# Substitutions in an antibody Fv against a glutaredoxin family protein

The starting design was an antibody Fv, modelled with its heavy and light variable domains draped over a helix and the neighbouring loops of a glutaredoxin family protein from Gammaproteobacteria.

Target: MLPESHDRSRICVYTRPGCHLCELLIDELLPLIRGRLDLEVLNIDTRPDWTEKYGMRIPVVEYAGQTLCQYHLDAAAIRSVLRNLPGSQARRNVYTSPRL

Starting design: VH: QVQLVQSGSEVKKPGASVKVSCKASGYTSEYVVYSWVRQAPGQGLEWMGWILVYFGLTKYGNNLQGRVTVTTDTSTATAYMEVRSLTSDDTAVYYCARSTDGFFSPDIDVWGQGTLVTVSS VL: DVVMTQSPLSLPVTLGQPASISCRSSQSLLDYFGEAKLNWFQQRPGQSPRRLIYKASSLQSGVPDRFSGSGSGTTFTLKISRVEAEDVGIYYCMQDRHYLYTFGQGTKVEIK

Predicted structure:
């Protein structure tokens, strides 16, 4: 099942089992998004179209259908997404847990 | 079918540097990860660090105190490990290792023969 | 750092009998797909280490099936169903889930 390109509540990482660079990126990403976005970790080998699109590019971080970064985490891009989440500025200091 | 052949043993004085080479033969790619592991006489294995060849990205063990540099030369399929400011505690066999195949895999299922570095005054 | 603790550190064995080595990690070794990133290596006298087991229970190609691995999370076991003379050496567990990668202390296997 493909992540919805319009879903603003989750962030996707395209990976493969055994990908060390992917594990490092996800380990850095989780603390930044915890309580703010749901993480979806996707195995590209479960779908031929993902293997073709992402196989030489993993890890790839996508949000709302857009690539935010690949290979290495771009923490500034992640923080920009978090800053612009719906309602975030109107509810400063309000904890929103999308799914824990 | 990948083989890793390391440079020969070395005898060094305290304060010197040593650079060990590790040449791969057989299948290789730009996506490989080389790891370095050492073993002091009568002791266990200690992870020293690795290099992700494609990005030149390195990670090192905390107990090495910034004295280790790992590099590669992709034109010769050779990895290098240098230890600076040697002390007698650095006397060990130094191994390189990598995956048989590896799209950024840090697996160490292929090992070099080891290089003995002896540090004595 | 993840501490890997092996037991026993010395294991005298009898030819033809089973042997068992345990390894415990200070943190869970499960990856994001639920697989344990735990490896077992054998180092015969005077030789480089070789991998026997990866992902806690997967047998490396070319390794005899008398070797098996089990466990999950933080507790792992390497078993030799029938010890042979060539099995003498030092056995190490290693975790590759968390940077920095770490080895257990080693278990020396000797024939009694």
């Amino acid at each position: 099942m493909l992540p919805e390109s319009h879903d603003r509540s989750r962030i996707c990482v395209y990976t493969r089992p055994g990908c060390h660079l992917c594990e490092l990126l996800i380990d850095e990403l989780l603390p930044l998004i915890r309580g703010r976005l749901d993480l979806e970790v996707l195995n590209i080998d479960t779908r031929p179209d993902w293997t073709e699109k992402y196989g030489m590019r993993i890890p790839v971080v996508e949000y709302a259908g857009q690539t935010l970064c690949q290979y290495h985490l771009d923490a500034a891009a992640i923080r920009s997404v978090l800053r612009n989440l719906p309602g975030s500025q109107a509810r400063r200091n309000v904890y929103t847990s999308p799914r824990l | 079918q990948v083989q890793l052949v390391q440079s020969g043993s070395e005898v060094k004085k305290p304060g010197a540097s040593v650079k060990v080479s590790c040449k791969a033969s057989g299948y290789t790619s730009e996506y490989v990860v080389y790891s370095w592991v050492r073993q002091a006489p009568g002791q266990g294995l200690e992870w020293m660090g690795w290099i992700l060849v494609y990005f030149g990205l390195t990670k090192y063990g905390n107990n090495l105190q910034g004295r280790v540099t790992v590099t590669t030369d992709t034109s010769t399929a050779t990895a290098y490990m240098e230890v600076r400011s040697l002390t007698s505690d650095d006397t060990a066999v130094y191994y390189c290792a990598r995956s048989t195949d590896g799209f950024f895999s840090p697996d160490i299922d292929v090992w070099g023969q080891g290089t003995l570095v002896t540090v004595s005054s | 750092d993840v501490v890997m603790t092996q037991s026993p550190l010395s294991l005298p064995v009898t030819l033809g009998q089973p042997a068992s080595i345990s390894c415990r990690s200070s943190q869970s070794l499960l990856d994001y797909f639920g697989e344990a990133k735990l490896n077992w290596f054998q180092q015969r006298p005077g030789q480089s280490p070789r991998r026997l087991i990866y992902k806690a229970s997967s047998l490396q190609s070319g390794v005899p099936d008398r070797f098996s691995g089990s466990g999950s999370g933080t507790t792992f076991t390497l078993k030799i169903s029938r010890v042979e003379a060539e099995d003498v050496g030092i056995y190490y567990c290693m975790q590759d889930r968390h940077y920095l990668y770490t080895f257990g202390q080693g278990t020396k296997v000797e024939i009694k």

Binder residues carry the prefix H: or L: and are numbered sequentially along each chain, while target residues have no prefix. The heavy chain covered His20, Leu21 and Leu24 on the helix and reached the loops bearing Met56 and Tyr71. The light chain also met His20 and extended from Pro17 across Glu23 and Asp27.

All structures and binding outcomes here came from computation, not measurement. Each step altered the incumbent, the best design up to that point.

## Step 1: L:Phe33Ser

The predicted effect of L:Phe33Ser was negative. In CDR-L1, the phenyl ring had rested on Pro17 and the strand residues Val41 and Asn43. The variant could not be placed reliably, and small, polar serine probably left this patch uncovered.

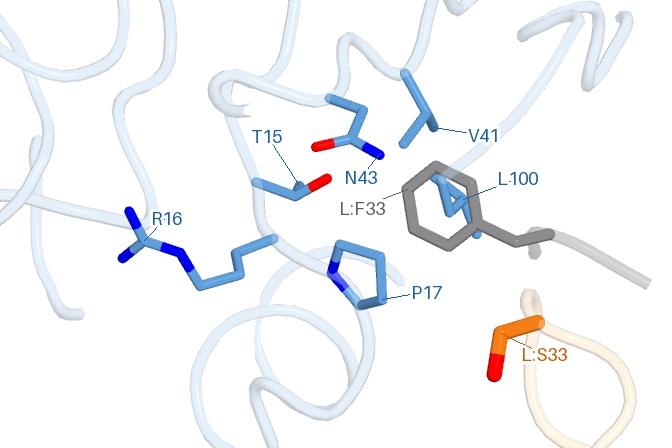
L:Phe33Ser near Pro17, Val41 and Asn43, with the old side chain gray, the new one orange and target residues blue. Each close-up shows one of several predicted models, with close polar atoms joined by dashes; the text goes by what most predictions agree on, which may be fewer bonds.

## Step 2: H:Ser105Gln and L:Arg97Lys

Together, H:Ser105Gln and L:Arg97Lys were expected to hurt. The CDR-H3 serine had only grazed Gly18, whereas the CDR-L3 arginine had formed a salt bridge with Asp27. Lysine keeps the charge with less reach, and glutamine adds bulk, but the pose was uncertain and either could have been responsible.

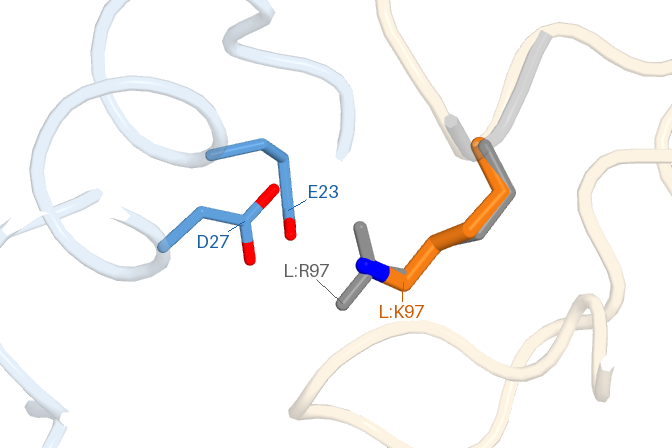
L:Arg97Lys beside Glu23 and Asp27.

## Step 3: L:Phe33Leu

L:Phe33Leu left the modelled interface about level, and the incumbent stayed. Leucine retained Pro17, Val41 and Asn43 and added Arg16, while contacts elsewhere were both gained and lost. A branched hydrophobic side chain could apparently stand in for the ring.

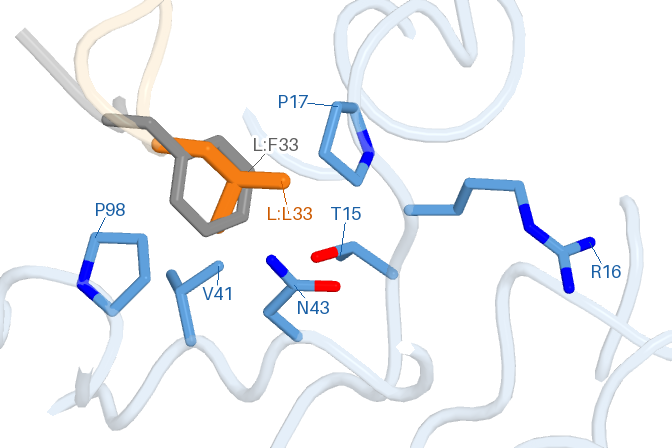
L:Phe33Leu among Arg16, Pro17, Val41 and Asn43.

## Step 4: L:Tyr32Ser

With L:Tyr32Ser, the modelled interface deteriorated sharply. This CDR-L1 tyrosine had lain against Ile26 and Leu30 on the helix and hydrogen-bonded to Asp27. No dependable pose emerged. Serine retains a hydroxyl, but presumably lacked both the ring's packing surface and its reach.

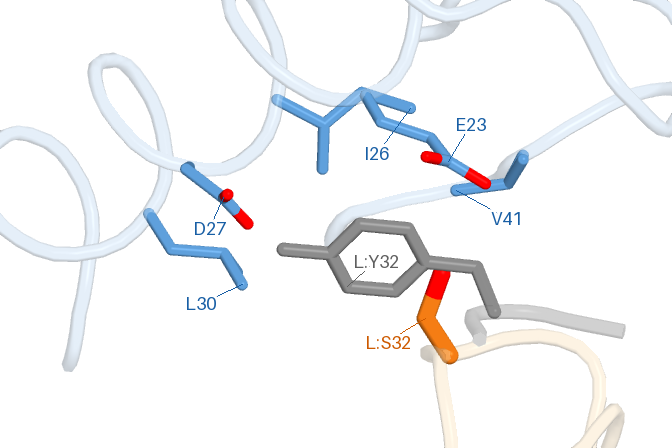
L:Tyr32Ser, laid onto the earlier pose, near Ile26, Asp27 and Leu30.

## Step 5: H:Trp50His and H:Phe55Thr

The predicted effect of H:Trp50His with H:Phe55Thr, both in CDR-H2, was neutral, and neither was kept. Histidine preserved the tryptophan's contact with His20 but lost Leu24. Threonine only brushed Leu21 and His72, where phenylalanine had packed against these and Tyr71. New contacts from H:Tyr54 to Tyr71 and from L:Tyr99 to His20 may have compensated.

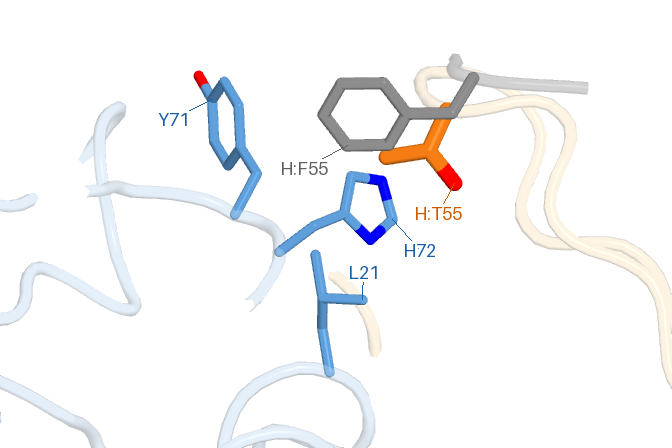
H:Phe55Thr facing Leu21, Tyr71 and His72.

## Step 6: L:Phe33Tyr and L:Tyr101Met

Combining L:Phe33Tyr with L:Tyr101Met was expected to hurt. The first added a hydroxyl to the ring over Pro17 and Val41. The second removed a CDR-L3 tyrosine that had packed against His20 and hydrogen-bonded to it. With the variant's placement unresolved, their effects could not be separated.

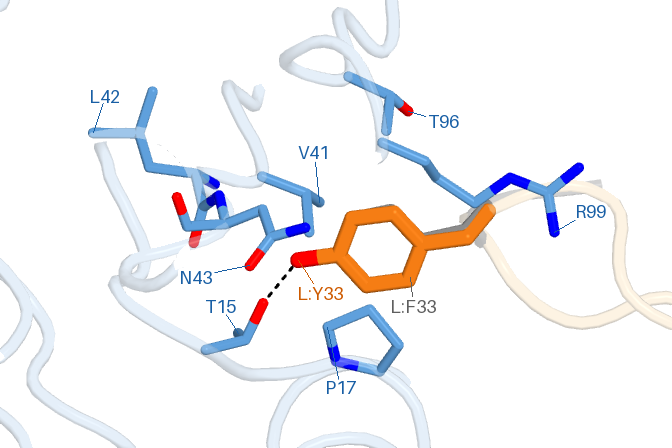
L:Phe33Tyr near Pro17, Val41, Leu42 and Asn43.

## Step 7: H:Phe103Val and L:Asp31Pro

H:Phe103Val and L:Asp31Pro made little difference to the modelled interface and were not retained. Valine gave up the CDR-H3 ring's hold on Gly55, Met56 and Ile58, and other heavy-chain packing also lapsed. Proline, however, packed against Glu23, where aspartate had brought a like charge close. Relief of that repulsion, with a new salt bridge from H:Lys59 to Glu28, may have balanced the losses.

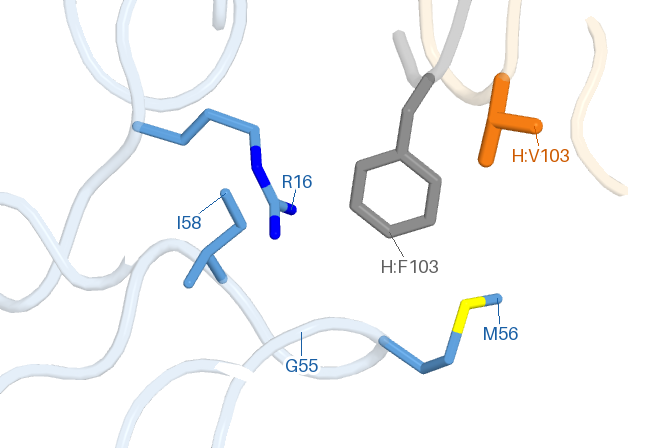
H:Phe103Val opposite Gly55, Met56 and Ile58.

## Step 8: H:Trp50Leu and L:Phe33Ser

The modelled interface deteriorated when H:Trp50Leu accompanied L:Phe33Ser. Both removed rings, one from His20 and Leu24 and the other from the Pro17 patch, and the resulting pose was unreliable. The serine had already been unfavorable alone, so the leucine's contribution remained unclear.

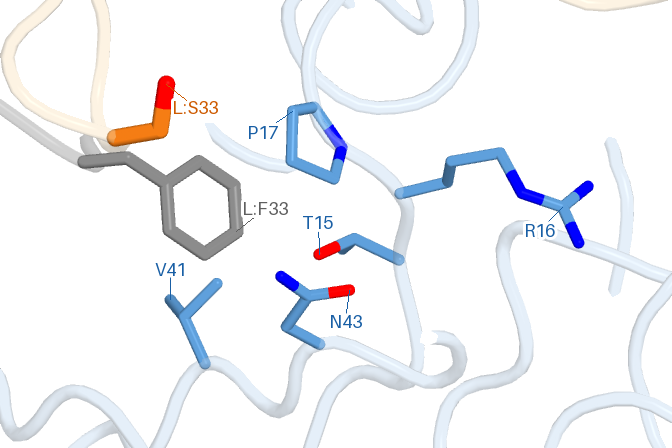
L:Phe33Ser beside Pro17, Val41 and Asn43.

## Step 9: L:Phe33Arg and L:Arg97Lys

Pairing L:Phe33Arg with L:Arg97Lys had a strongly negative predicted effect. No convincing pose was found. One substitution brought charge to a largely nonpolar patch near Arg16, and the other shortened the salt-bridge partner of Asp27. Both were plausible liabilities, although neither was tried alone.

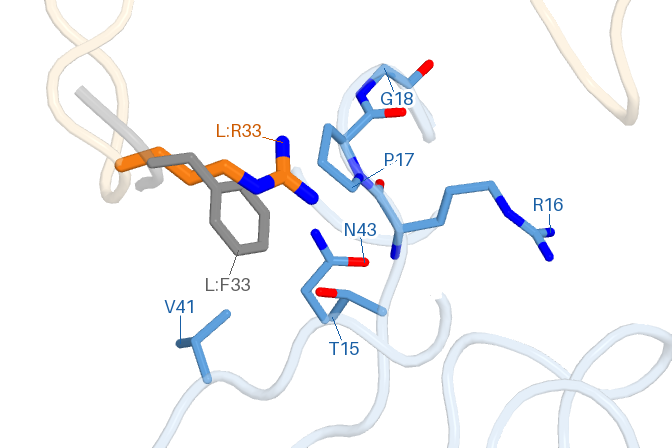
L:Phe33Arg, laid onto the earlier pose, near Arg16, Pro17 and Val41.

## Step 10: H:Phe104Tyr and L:Tyr32Glu

H:Phe104Tyr with L:Tyr32Glu was expected to hurt severely. The CDR-H3 phenylalanine had packed against Leu21, where an added hydroxyl might fit poorly. Glutamate replaced the ring on Ile26 and Leu30 and could have repelled Asp27. These explanations remained tentative because the complex was not modelled with confidence.

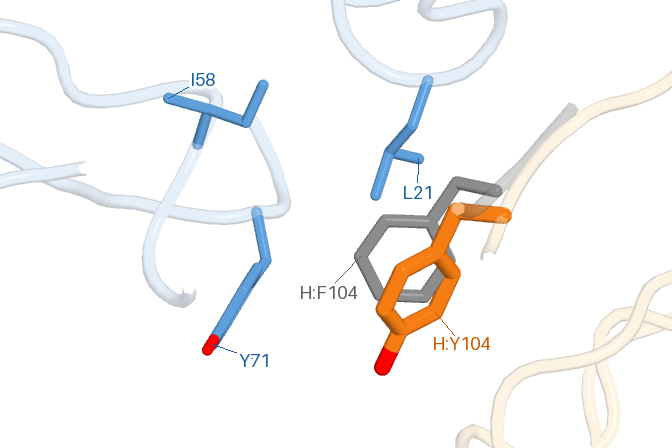
H:Phe104Tyr, laid onto the earlier pose, near Leu21, Ile58 and Tyr71.

## Step 11: H:Tyr31Leu and L:Phe33Met

For H:Tyr31Leu with L:Phe33Met, the predicted effect was negative. The rings had covered Met56, from CDR-H1, and the Pro17 patch. Both replacements were hydrophobic, yet the pose became uncertain. Since leucine had been tolerated at L:33, losing that ring was not a sufficient explanation.

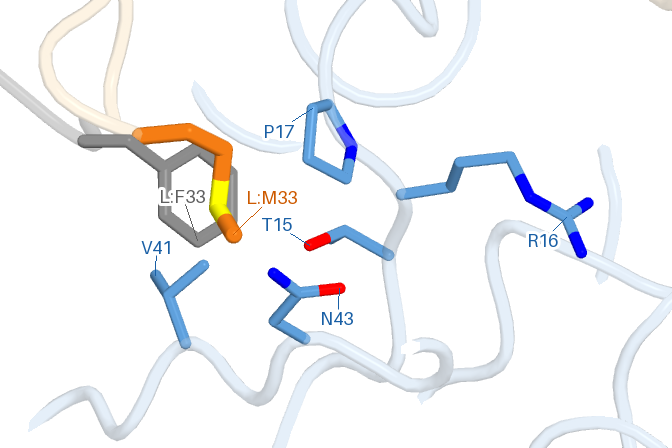
L:Phe33Met near Pro17, Val41 and Asn43.

## Step 12: H:Phe104Leu and L:Tyr32Ile

Under H:Phe104Leu and L:Tyr32Ile, the modelled interface deteriorated. Aliphatic side chains replaced the rings on Leu21 and on Ile26 and Leu30, and no trustworthy pose resulted. Isoleucine could not reproduce the hydrogen bond to Asp27, though either substitution may have contributed.

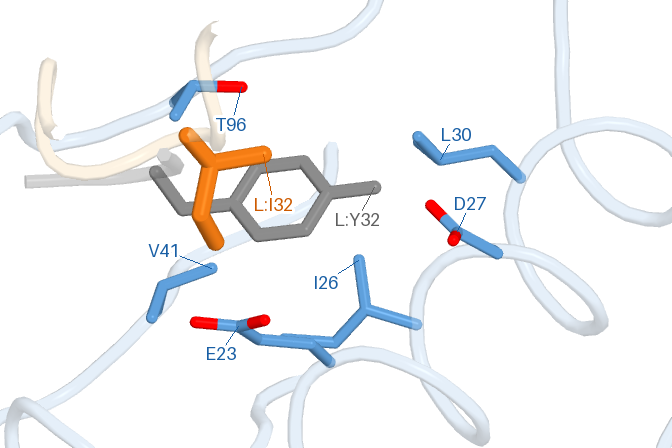
L:Tyr32Ile alongside Ile26, Asp27 and Leu30.

## Step 13: H:Tyr54Arg and L:Asp96Asn

Together, H:Tyr54Arg and L:Asp96Asn were expected to help, and the variant became the incumbent. In CDR-H2, arginine just reached Tyr71, where tyrosine had made no lasting contact. In CDR-L3, asparagine skimmed Glu23 as aspartate had, while elsewhere H:Phe103 lost Gly55. These contacts did not explain the gain, although less negative charge near the acidic helix may have mattered.

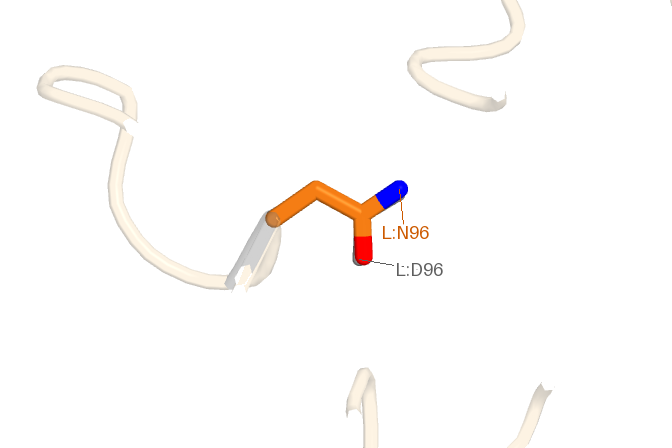
L:Asp96Asn, with no target residue close enough to be drawn.

## Step 14: H:Phe103Tyr and L:Tyr101Phe

The modelled interface improved with H:Phe103Tyr and L:Tyr101Phe, and both were carried forward. H:Tyr103 kept Met56 and Ile58, added Cys19, and hydrogen-bonded to the backbone of Met56 and Ile58. L:Phe101 still packed against His20 without the former hydrogen bond, and H:Arg54 settled onto Tyr71. A hydroxyl engaging the loop's backbone was a plausible source of the gain, but was not tested separately.

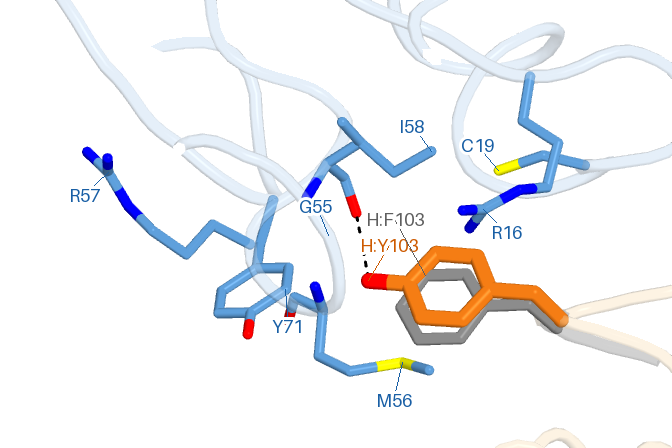
H:Phe103Tyr among Cys19, Met56, Arg57 and Ile58.

## Step 15: L:Glu35Tyr

The predicted effect of L:Glu35Tyr was positive, and it joined the incumbent. The CDR-L1 glutamate had made no persistent contact, whereas tyrosine packed against Pro17. Aromatic rings stack well on proline, which probably contributed, as might the removal of another negative charge.

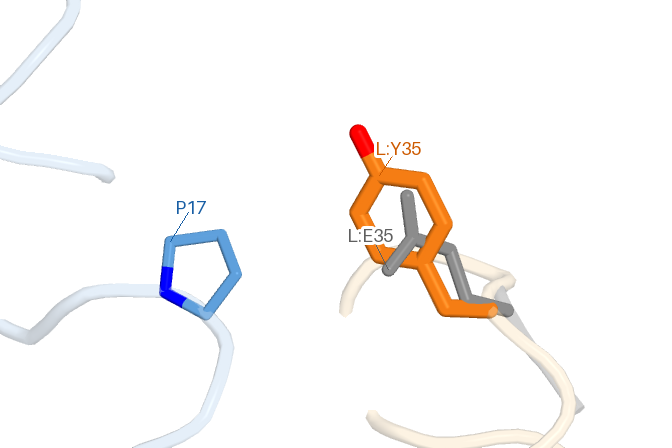
L:Glu35Tyr next to Pro17.

## Step 16: H:Gly102Pro and H:Phe104Gly

H:Gly102Pro with H:Phe104Gly was expected to hurt badly. Neither residue at H:102 held the target. In the incumbent, H:Phe104 had packed against Cys19, Leu21 and Tyr71, with a backbone-to-backbone hydrogen bond to His20, which glycine merely grazed. H:Tyr103 also lost Cys19 and its hydrogen bonds, suggesting that CDR-H3 had been unseated.

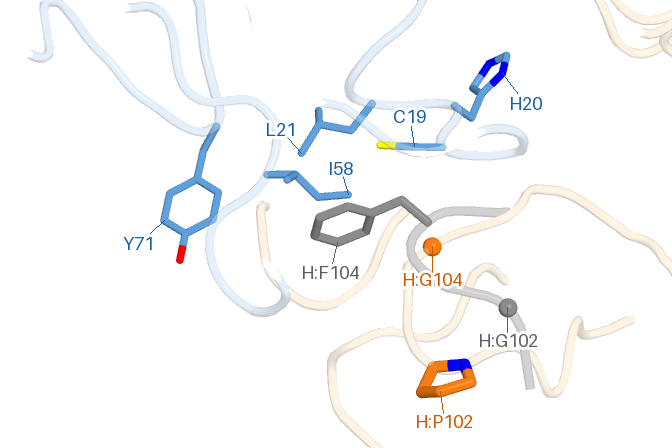
H:Phe104Gly and H:Gly102Pro near Cys19, His20, Leu21 and Tyr71.

## Step 17: L:Tyr32Leu and L:Phe101Ile

The modelled interface deteriorated greatly with L:Tyr32Leu and L:Phe101Ile. Tyrosine had spanned Ile26, Asp27, Leu30 and Val41, but leucine kept only Ile26 and lost the hydrogen bond. Isoleucine let go of His20. The salt bridges from L:Lys37 to Glu23 and L:Arg97 to Asp27 disappeared too, and new contacts with Thr96 and Arg99 in the target's tail evidently did not compensate.

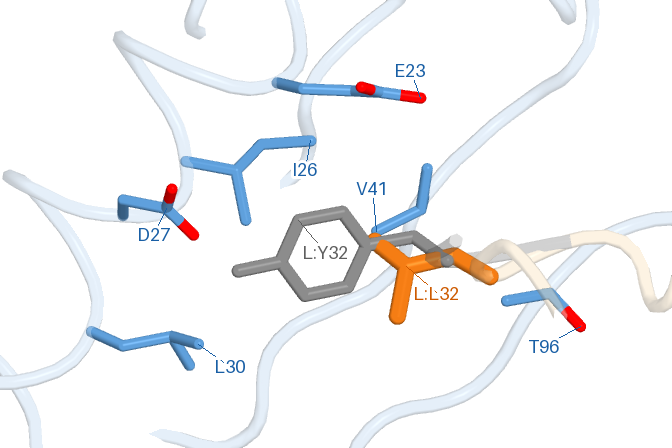
L:Tyr32Leu near Ile26, Asp27, Leu30 and Val41.

## Step 18: H:Phe104Gly

Alone, H:Phe104Gly had a strongly negative predicted effect. Its contacts with Cys19, His20, Leu21 and Tyr71 gave way to a faint approach to Arg16. H:Tyr103 lost Met56 and H:Trp50 lost His20, while the light chain gained packing on His20 and Leu24. The ring thus appeared to anchor its neighbours, and its removal was enough for a large loss without the proline of step 16.

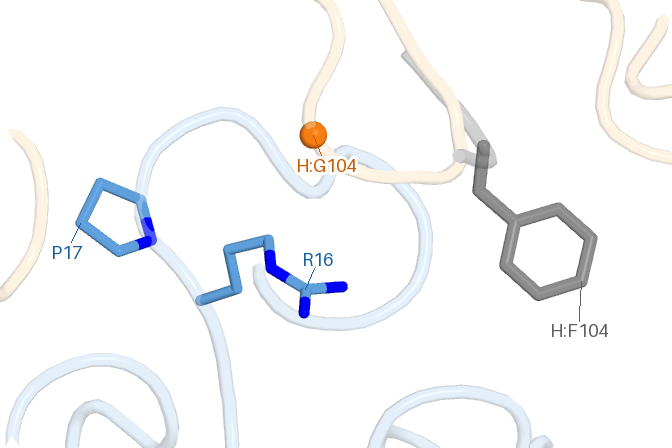
H:Phe104Gly near Arg16 and Pro17, with the old binder laid onto the new pose.

## The final design

The best design was the incumbent from step 15, carrying H:Tyr54Arg, H:Phe103Tyr, L:Glu35Tyr, L:Asp96Asn and L:Tyr101Phe. Its interface was modelled with confidence and was predicted to be far better than the starting one.

Final design: VH: QVQLVQSGSEVKKPGASVKVSCKASGYTSEYVVYSWVRQAPGQGLEWMGWILVRFGLTKYGNNLQGRVTVTTDTSTATAYMEVRSLTSDDTAVYYCARSTDGYFSPDIDVWGQGTLVTVSS VL: DVVMTQSPLSLPVTLGQPASISCRSSQSLLDYFGYAKLNWFQQRPGQSPRRLIYKASSLQSGVPDRFSGSGSGTTFTLKISRVEAEDVGIYYCMQNRHYLFTFGQGTKVEIK

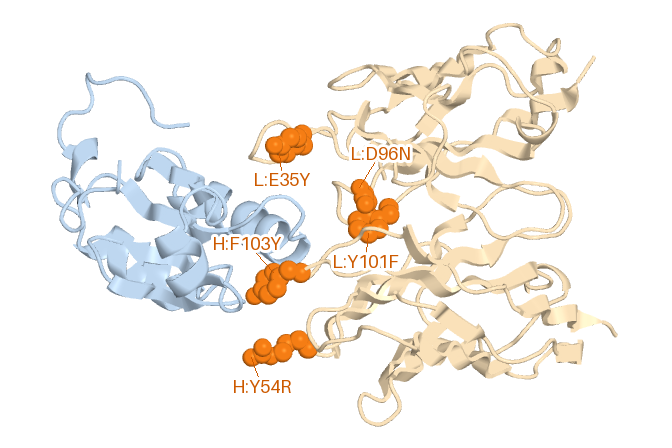
The whole final complex, with the target pale blue, the binder pale orange and side chains that differ from the start as orange spheres.

## What this target wants from a binder

The predictions favored aromatic anchors on both sides of the helix: phenylalanine at H:104 against Cys19, Leu21 and Tyr71, and tyrosine at L:32, combining hydrophobic packing with a hydrogen bond to Asp27. The Pro17 patch suited phenylalanine or leucine at L:33 and tyrosine at L:35. On evidence from paired substitutions, the models also favored tyrosine at H:103 for the Met56 loop and a ring at L:101 against His20, whereas H:50 and H:55 together tolerated smaller residues.

Around Glu23 and Asp27, the favored design kept L:Lys37 and L:Arg97 as salt-bridge partners and had a neutral residue at L:96. The clearest things to avoid were glycine at H:104 and serine at L:32 or L:33. Every other replacement of L:Tyr32 or H:Phe104, and lysine at L:97, also appeared only in pairs predicted to hurt.